How does a binder grip a surface that mixes oily side chains with charged ones? Nonpolar groups favor burial, while charges pay for leaving water unless they find partners. Our target, a ChrR-like cupin domain-containing protein from Colletotrichum, presents both, and our binder is an antibody Fv. Every structure and outcome here comes from computational prediction, with nothing measured at the bench.

Target: MPLAPKVWIKLVKLSPETGSYTVIVRAEKGGVLPRHRHIESAEIYVIRGDGKHPQTGHFAQGDYVSERKGAVHDPLVFEDEVEMFMMSNGPSAFIDDEGRDLFLMDVPMLQHLADSTSEATCLCEDLNIS

Starting design: VH: QVQLVQSGAEVKKPGASVKVSCKASGYFIYLRFIHWVRQAPGQGLEYMGWIAFWSREANYAQKFQGRVTMTRDTSISTVYMEVRRLRSDDTAVYYCATEPGYNLVWGQGTLVTVSS VL: DIVMTQSPSSLSASVGDRVTITCRASQNVEKDLHWYQHEPGKAPKLLIYAASNLHGGVTSRFSGSGSGTDFTLTISTLQPEDFATYYCLQDYTSLWTFGGGTKVDIK

In silico complex, binder last:
């Protein structure tokens, strides 16, 4: 499903009990991931591709990136195609130029998007992202 | 899931300005570029530019540099497109849209008529 | 700026005909090319995205092919509802560019 310009997510796992979630993030060349804050820590594994994070430097296939609780990331522009596995231990807040929260990416919102009913049958094969 | 609802038709005189609104709803809407496209009677689709919903950043096609301003108000999920110093050849239907591809969504269009 | 040259600008065809429309980019756009159907008084409708992917709910008589600079939209068996104007669009750059359009009229 589209997250941001030329950036897509696939839901892998939602854990309502802990508030954690796991996604695969896929970015095309020129994709933009806007500024966000990790309310809890996140763990990222680079499945394929490479890029440059404005605050942590270069990353490539096979790299493991750990984002600490409260980390704020400036917008990331992907110069090449990238695919990443991310486990987030809590919500991520997307924020505007002045640091104001625009919305939270959290389990309740992702659960709502992960349709599993007969009315949303086309998306229900493996965790409802394709 | 994404919906774009535009303001109503406008009639303007040459030299005036027009400001068209585009209210967005849906998940991840604040992570969109909102693009503007117009079509004059008997003409093809003409790209005008984009604004990033999460910032004030906007970028305009060369033809519209200096005459078009795009702004947004995140508190009401709305972007605005203003055309200044209107001419009769600015008569068109104006559309807001999300990024092209699988989840492209168009607003319903806003007719702007410029007549003396 | 990337110029999109669309051919033909118009054509006349009969129901049941195979219709082919081409779009050429002035530089490599990879697969960042999309095809739209447009009827007067309505918003444009996505047919094909990323050169060759059929959008959900669009009939399979529409198909797209190509990459780089040369792209083709094909309607295998023209139907009465297909008389419209067709546009290609590139989004390889942040500023979009449309082709000039192809009006498909009944013969």
């Amino acid at each position: 499903m589209p997250l941001a310009p030329k950036v897509w997510i696939k839901l892998v796992k939602l854990s309502p009990e802990t508030g954690s979630y796991t996604v695969i993030v896929r970015a095309e060349k020129g994709g933009v991931l806007p500024r966000h804050r990790h309310i809890e820590s996140a763990e990222i594994y680079v499945i394929r591709g490479d890029g440059k994070h404005p605050q942590t430097g270069h990353f490539a296939q096979g790299d493991y990136v750990s984002e600490r609780k409260g980390a704020v990331h400036d917008p990331l522009v992907f110069e090449d195609e990238v695919e990443m596995f991310m486990m987030s231990n809590g919500p991520s807040a997307f924020i505007d130029d002045e640091g104001r929260d625009l919305f939270l990416m959290d389990v309740p919102m992702l659960q709502h998007l992960a349709d599993s009913t007969s009315e949303a049958t086309c998306l229900c094969e493996d965790l409802n992202i394709s | 899931q994404v919906q774009l609802v535009q303001s109503g038709a406008e009639v303007k005189k040459p030299g005036a300005s027009v400001k068209v609104s585009c209210k967005a709803s849906g998940y991840f809407i604040y992570l969109r570029f909102i693009h503007w496209v117009r079509q004059a009677p008997g003409q093809g689709l003409e790209y005008m530019g984009w604004i990033a919903f999460w910032s004030r950043e906007a970028n305009y096609a060369q033809k519209f540099q200096g005459r078009v301003t795009m702004t947004r108000d995140t508190s009401i999920s709305t972007v605005y497109m203003e055309v200044r110093r209107l001419r009769s050849d600015d008569t068109a239907v104006y559309y807001c849209a999300t990024e092209p591809g699988y989840n492209l969504v168009w607003g319903q269009g806003t007719l702007v008529t410029v007549s003396s | 700026d990337i110029v999109m040259t669309q051919s033909p600008s118009s054509l006349s065809a009969s129901v049941g005909d195979r219709v082919t429309i081409t779009c050429r980019a002035s530089q490599n756009v990879e697969k960042d090319l999309h095809w739209y159907q447009h009827e007067p008084g309505k918003a444009p409708k996505l047919l094909i995205y990323a050169a060759s992917n059929l959008h959900g709910g669009v009939t399979s008589r529409f198909s797209g092919s190509g990459s780089g600079t040369d792209f083709t939209l094909t309607i295998s068996t023209l139907q009465p509802e297909d008389f419209a104007t067709y546009y290609c669009l590139q989004d390889y750059t942040s500023l979009w560019t449309f082709g000039g359009g192809t009006k498909v009229d009944i013969k």

Numbering runs sequentially along each chain. Binder residues carry VH or VL, and unprefixed residues belong to the target. Each trial is compared with the incumbent, the best design so far.

## Trial 1: VH 28 and 99

What follows from VH F28E+E99L, which moves a negative charge from CDR-H3 to CDR-H1?

Result: The modelled interface deteriorates. VH F28 lies against L3, I9, F103, M105, M109 and L113, whereas glutamate finds no lasting partner. VH L99 loses a faint touch on P5, and VH Y102 gains a hydrogen bond to E28. A charge facing that oily patch is the likely cost, though the swaps are not separated.

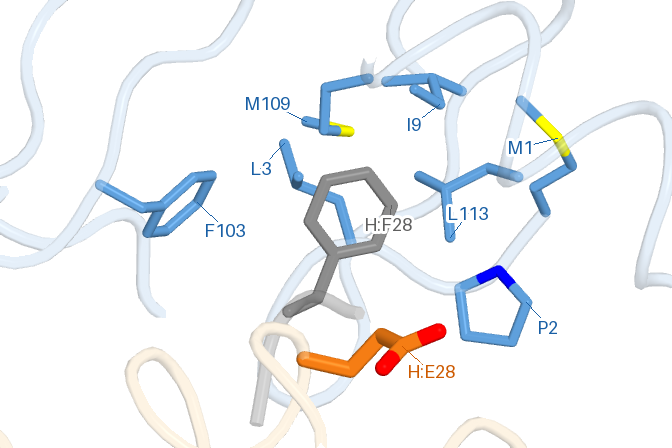
VH F28E near L3, F103 and L113, with the old side chain gray, the new one orange and target residues blue. These views use one predicted model apiece and draw its polar contacts as dashes; a bond that most other predictions lack is treated as absent in the text.

## Trial 2: VH 103

Does an acid suit CDR-H3, as in VH N103D?

Result: The swap makes the modelled interface deteriorate. Both side chains rest on P2, but VH Y27 lets go of H112, and VH F28 of F103 and M109. The new charge may shift the pose enough to loosen CDR-H1.

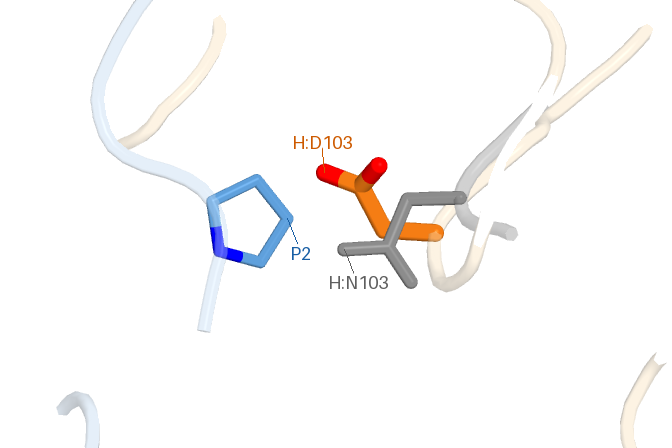
VH N103D beside P2.

## Trial 3: VH 28 and VL 92

What about VH F28G+VL Y92F, removing a side chain and a hydroxyl?

Result: The modelled interface deteriorates sharply. No reliable pose emerges, so the new contacts cannot be read. VH F28 covers the oily patch while VL Y92, in CDR-L3, only grazes K6 and K29, making glycine the stronger suspect.

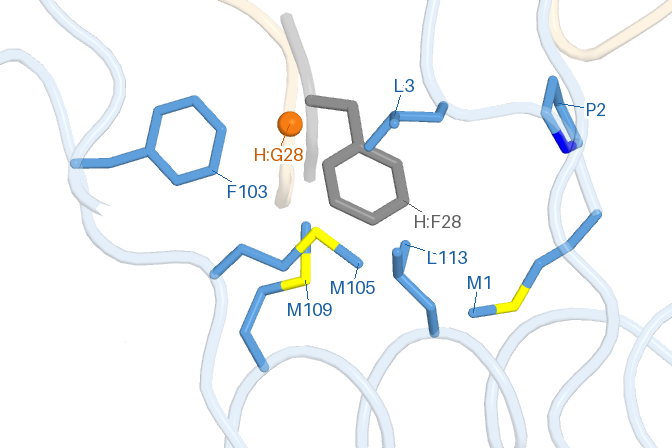
VH F28G with L3, F103, M109 and L113.

## Trial 4: VH 33 and VL 32

How does VH F33Y+VL D32F fare in CDR-H1 and CDR-L1?

Result: The modelled interface improves, and this pair enters the incumbent. Either ring at VH 33 sits on P5. VL D32 lay near the like-charged E28, whereas phenylalanine leans on K6 and E28. VL E30 also gains a salt bridge to K29, although VH Y27 leaves M109 and H112. Relief of repulsion is plausible, but neither swap is tested alone.

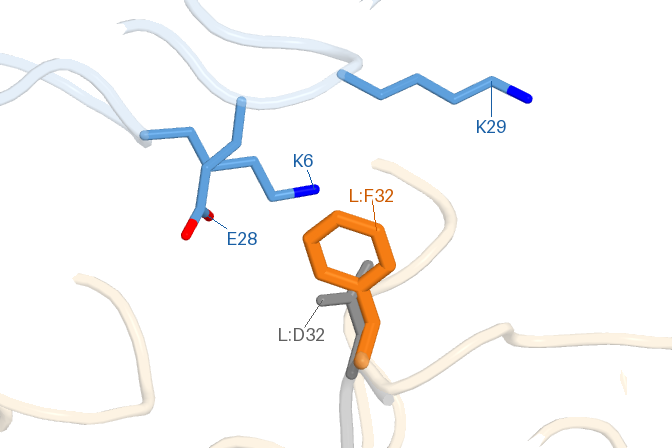
VL D32F with K6, E28 and K29.

## Trial 5: VH 32

Can one positive residue replace another in CDR-H1, through VH R32K?

Result: We see the modelled interface deteriorate severely. Arginine only brushes P2, L3 and A4, and lysine brushes P2 and L3. Elsewhere, VH Y30 leaves L102, VH W54 loses its backbone hydrogen bond with D97, and VH R72 its salt bridge to E98. Arginine may support the loop's shape, since its own contacts explain little.

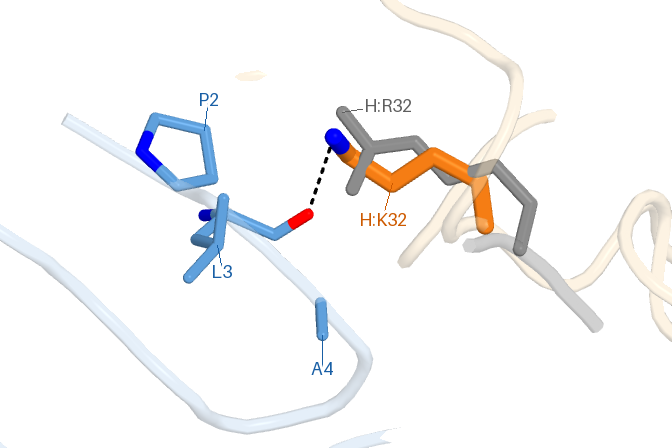
VH R32K near P2, L3 and A4.

## Trial 6: VH 28

What does a single added hydroxyl do in VH F28Y?

Result: The modelled interface deteriorates. Phenylalanine reaches L3, I9, F103, M109 and L113, but tyrosine keeps only L113. VH Y27 trades L113 for M109 and H112. The hydroxyl probably lacks room or a polar partner in the patch.

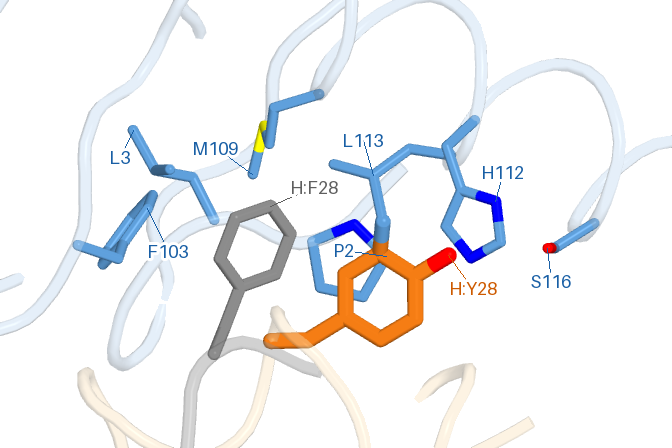
VH F28Y among L3, F103, M109 and L113.

## Trial 7: VH 28

How does a flexible, nonpolar side chain compare, in VH F28M?

Result: Here the modelled interface deteriorates greatly. Methionine holds none of the ring's contacts steadily, though VH Y27 regains H112. Oiliness alone seems insufficient, suggesting that the ring's flat, rigid shape matters.

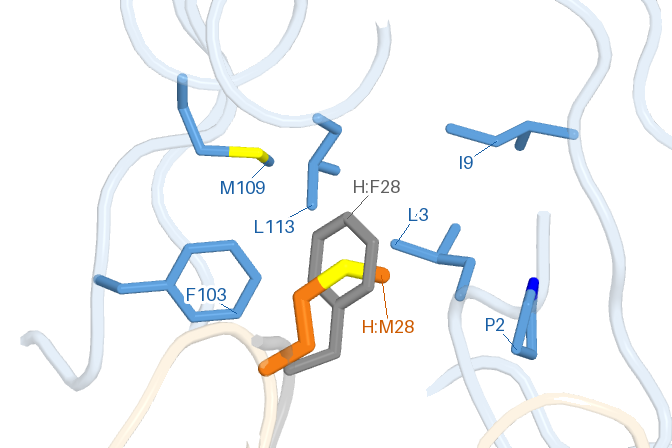
VH F28M with L3, I9, F103 and L113.

## Trial 8: VH 100

What happens when VH P100D replaces a proline in CDR-H3?

Result: The modelled interface improves, and the incumbent takes up this swap. Proline has no stable contact, and aspartate merely skims P2. However, VH Y102 now rests against E28 and hydrogen-bonds to it, while VH Y27 recovers H112. The benefit looks indirect, perhaps because the loop can settle differently without proline's constraint.

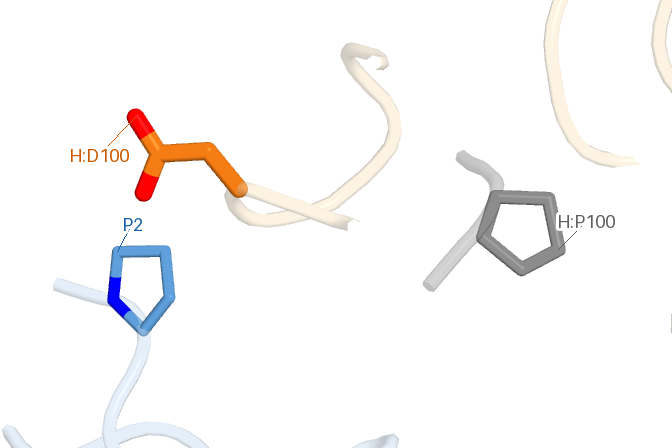
VH P100D near P2, with the old binder laid onto the new pose.

## Trial 9: VH 31 and 55

Where does VH L31D+S55N, in CDR-H1 and CDR-H2, take us?

Result: The modelled interface deteriorates drastically, leaving no trustworthy pose. In the incumbent, VH L31 nestles among L3, A4, P34, F94 and F103, and VH S55 meets D97. Burying aspartate in those nonpolar surroundings is probably costly, though asparagine may contribute.

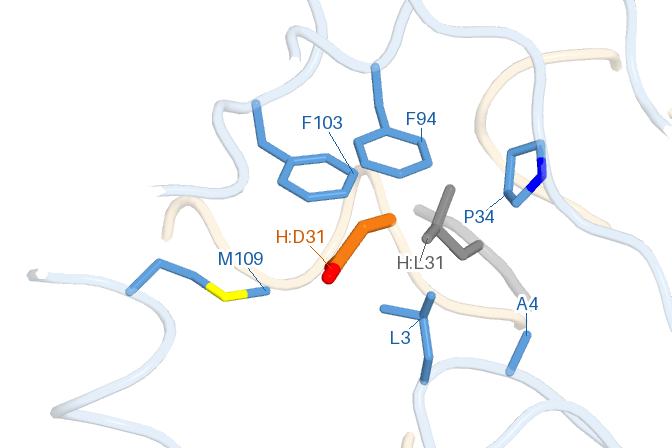
VH L31D with L3, A4, P34, F94 and F103.

## Trial 10: VH 56

What does shortening a CDR-H2 side chain by VH R56S do?

Result: The modelled interface is essentially unchanged, so the incumbent stays. Arginine makes a backbone hydrogen bond to D97 and a salt bridge to E98, while serine scarcely reaches D97. These interactions may be worth little because water competes for them.

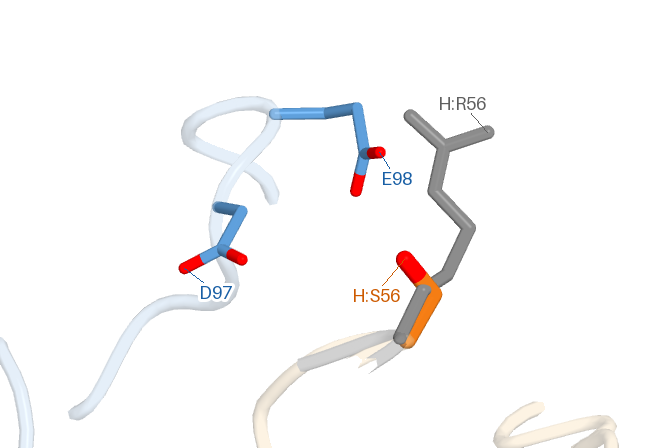
VH R56S beside D97 and E98.

## Trial 11: VH 28

How does the small, branched threonine of VH F28T fare?

Result: With threonine, the modelled interface deteriorates. Of the ring's partners only F103 remains, while VH Y27 loses L113 and VH Y30 loses F103. Threonine appears too short to span the patch, though the contacts do not explain why it costs less than methionine.

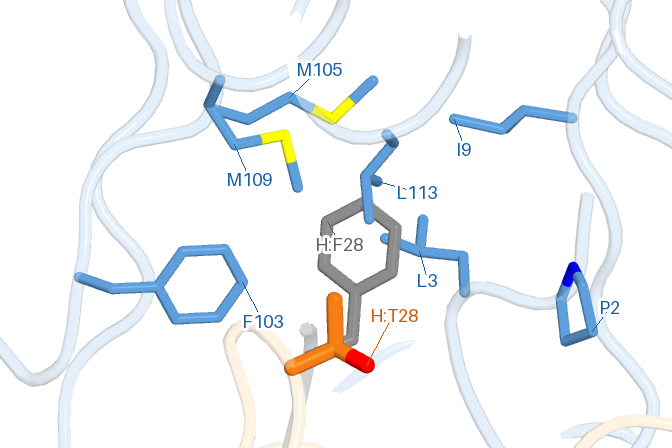
VH F28T with I9, F103, M109 and L113.

## Trial 12: VH 28 and 102

What comes of exchanging both aromatics in VH F28L+Y102T?

Result: The modelled interface deteriorates markedly. Leucine retains L3, F103 and L113 but misses I9, M105 and M109. Threonine gives up the tyrosine's hold on E28 and hardly reaches W8. VH R32 gains a hydrogen bond to the L3 backbone, and VH Y27 loses one to H112. Either smaller side chain could be responsible.

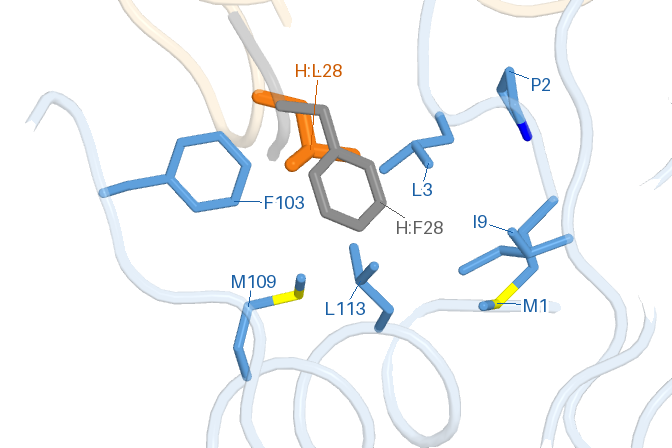
VH F28L with L3, I9, F103 and L113.

## Trial 13: VH 30 and 32

What is the effect of VH Y30T+R32K within CDR-H1?

Result: A steep deterioration of the modelled interface follows. Tyrosine lies on L102 and F103, which threonine only grazes, and VH F28 loses M105. Neither residue at VH 32 keeps a lasting contact. Since lysine alone was very costly in trial 5, we cannot single out threonine.

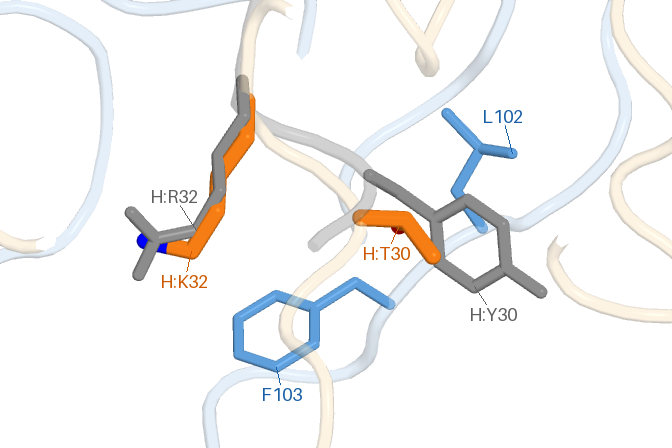
VH Y30T+R32K near L102 and F103.

## Trial 14: VH 28 and VL 91

How does VH F28Y+VL D91L behave, with a leucine in CDR-L3?

Result: The modelled interface deteriorates heavily. VH Y28 again keeps only L113, and leucine lacks the backbone hydrogen bond that VL D91 makes to K6. VH Y27 loses L113 and its H112 hydrogen bond, and VL F32 leaves E28, though VH R32 bonds to the L3 backbone. The drop exceeds that of trial 6, hinting that leucine adds harm, but the incumbents differ.

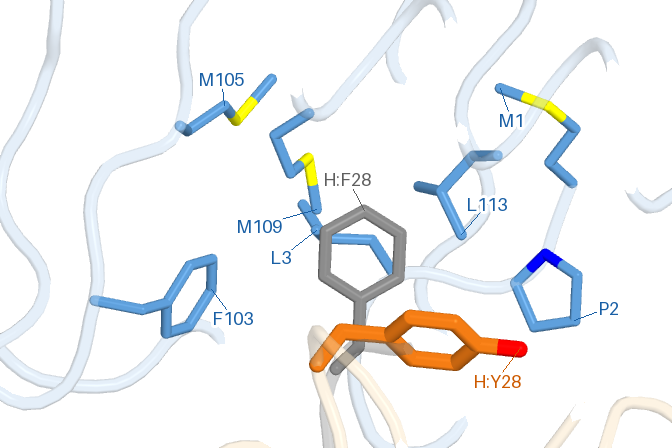
VH F28Y with L3, F103, M109 and L113.

## Trial 15: VH 54

What does VH W54V do to CDR-H2?

Result: The modelled interface deteriorates profoundly, and no dependable pose remains. Tryptophan covers P5, V32 and P34 while its backbone hydrogen-bonds with that of D97. Valine presumably cannot fill the same space.

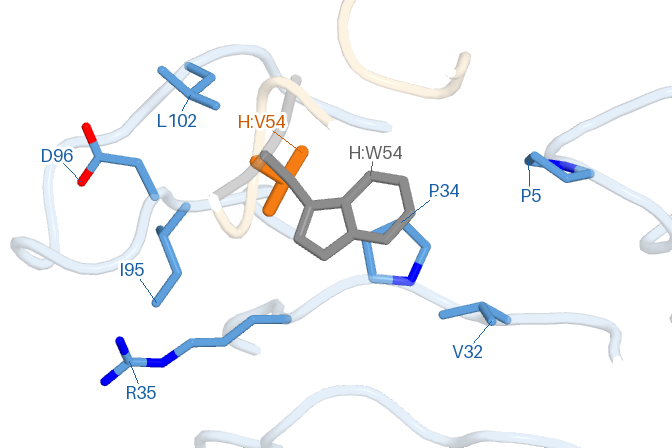
VH W54V with P5, V32 and P34.

## What this target wants

The best design carries VH F33Y+P100D+VL D32F. Its modelled interface is confident and greatly improved over the start.

Final design: VH: QVQLVQSGAEVKKPGASVKVSCKASGYFIYLRYIHWVRQAPGQGLEYMGWIAFWSREANYAQKFQGRVTMTRDTSISTVYMEVRRLRSDDTAVYYCATEDGYNLVWGQGTLVTVSS VL: DIVMTQSPSSLSASVGDRVTITCRASQNVEKFLHWYQHEPGKAPKLLIYAASNLHGGVTSRFSGSGSGTDFTLTISTLQPEDFATYYCLQDYTSLWTFGGGTKVDIK

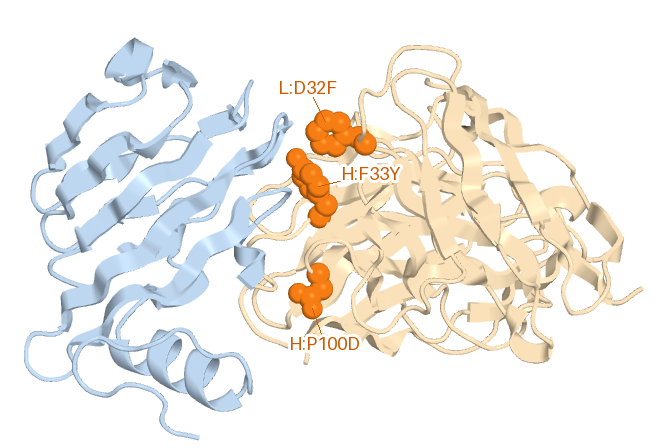
The final complex, with the target pale blue, the binder pale orange and side chains that differ from the start as orange spheres.

The predictions favor a fitted nonpolar core: phenylalanine at VH 28 against the patch around F103 and L113, and tryptophan at VH 54 over P5, V32 and P34. Leucine at VH 31 and tyrosine at VH 30 extend that core, though each is changed only in a pair.

Around it, they favor arginine at VH 32, aspartate over proline at VH 100, and asparagine over aspartate at VH 103. With less certainty, they support tyrosine at VH 102 and phenylalanine at VL 32 beside E28, and aspartate at VL 91 beside K6. VH 56 tolerates serine.

The models argue against charges in the oily patch, an acid next to E28, and smaller replacements for the core rings. Even conservative swaps, such as VH F28Y and VH R32K, weaken predicted binding.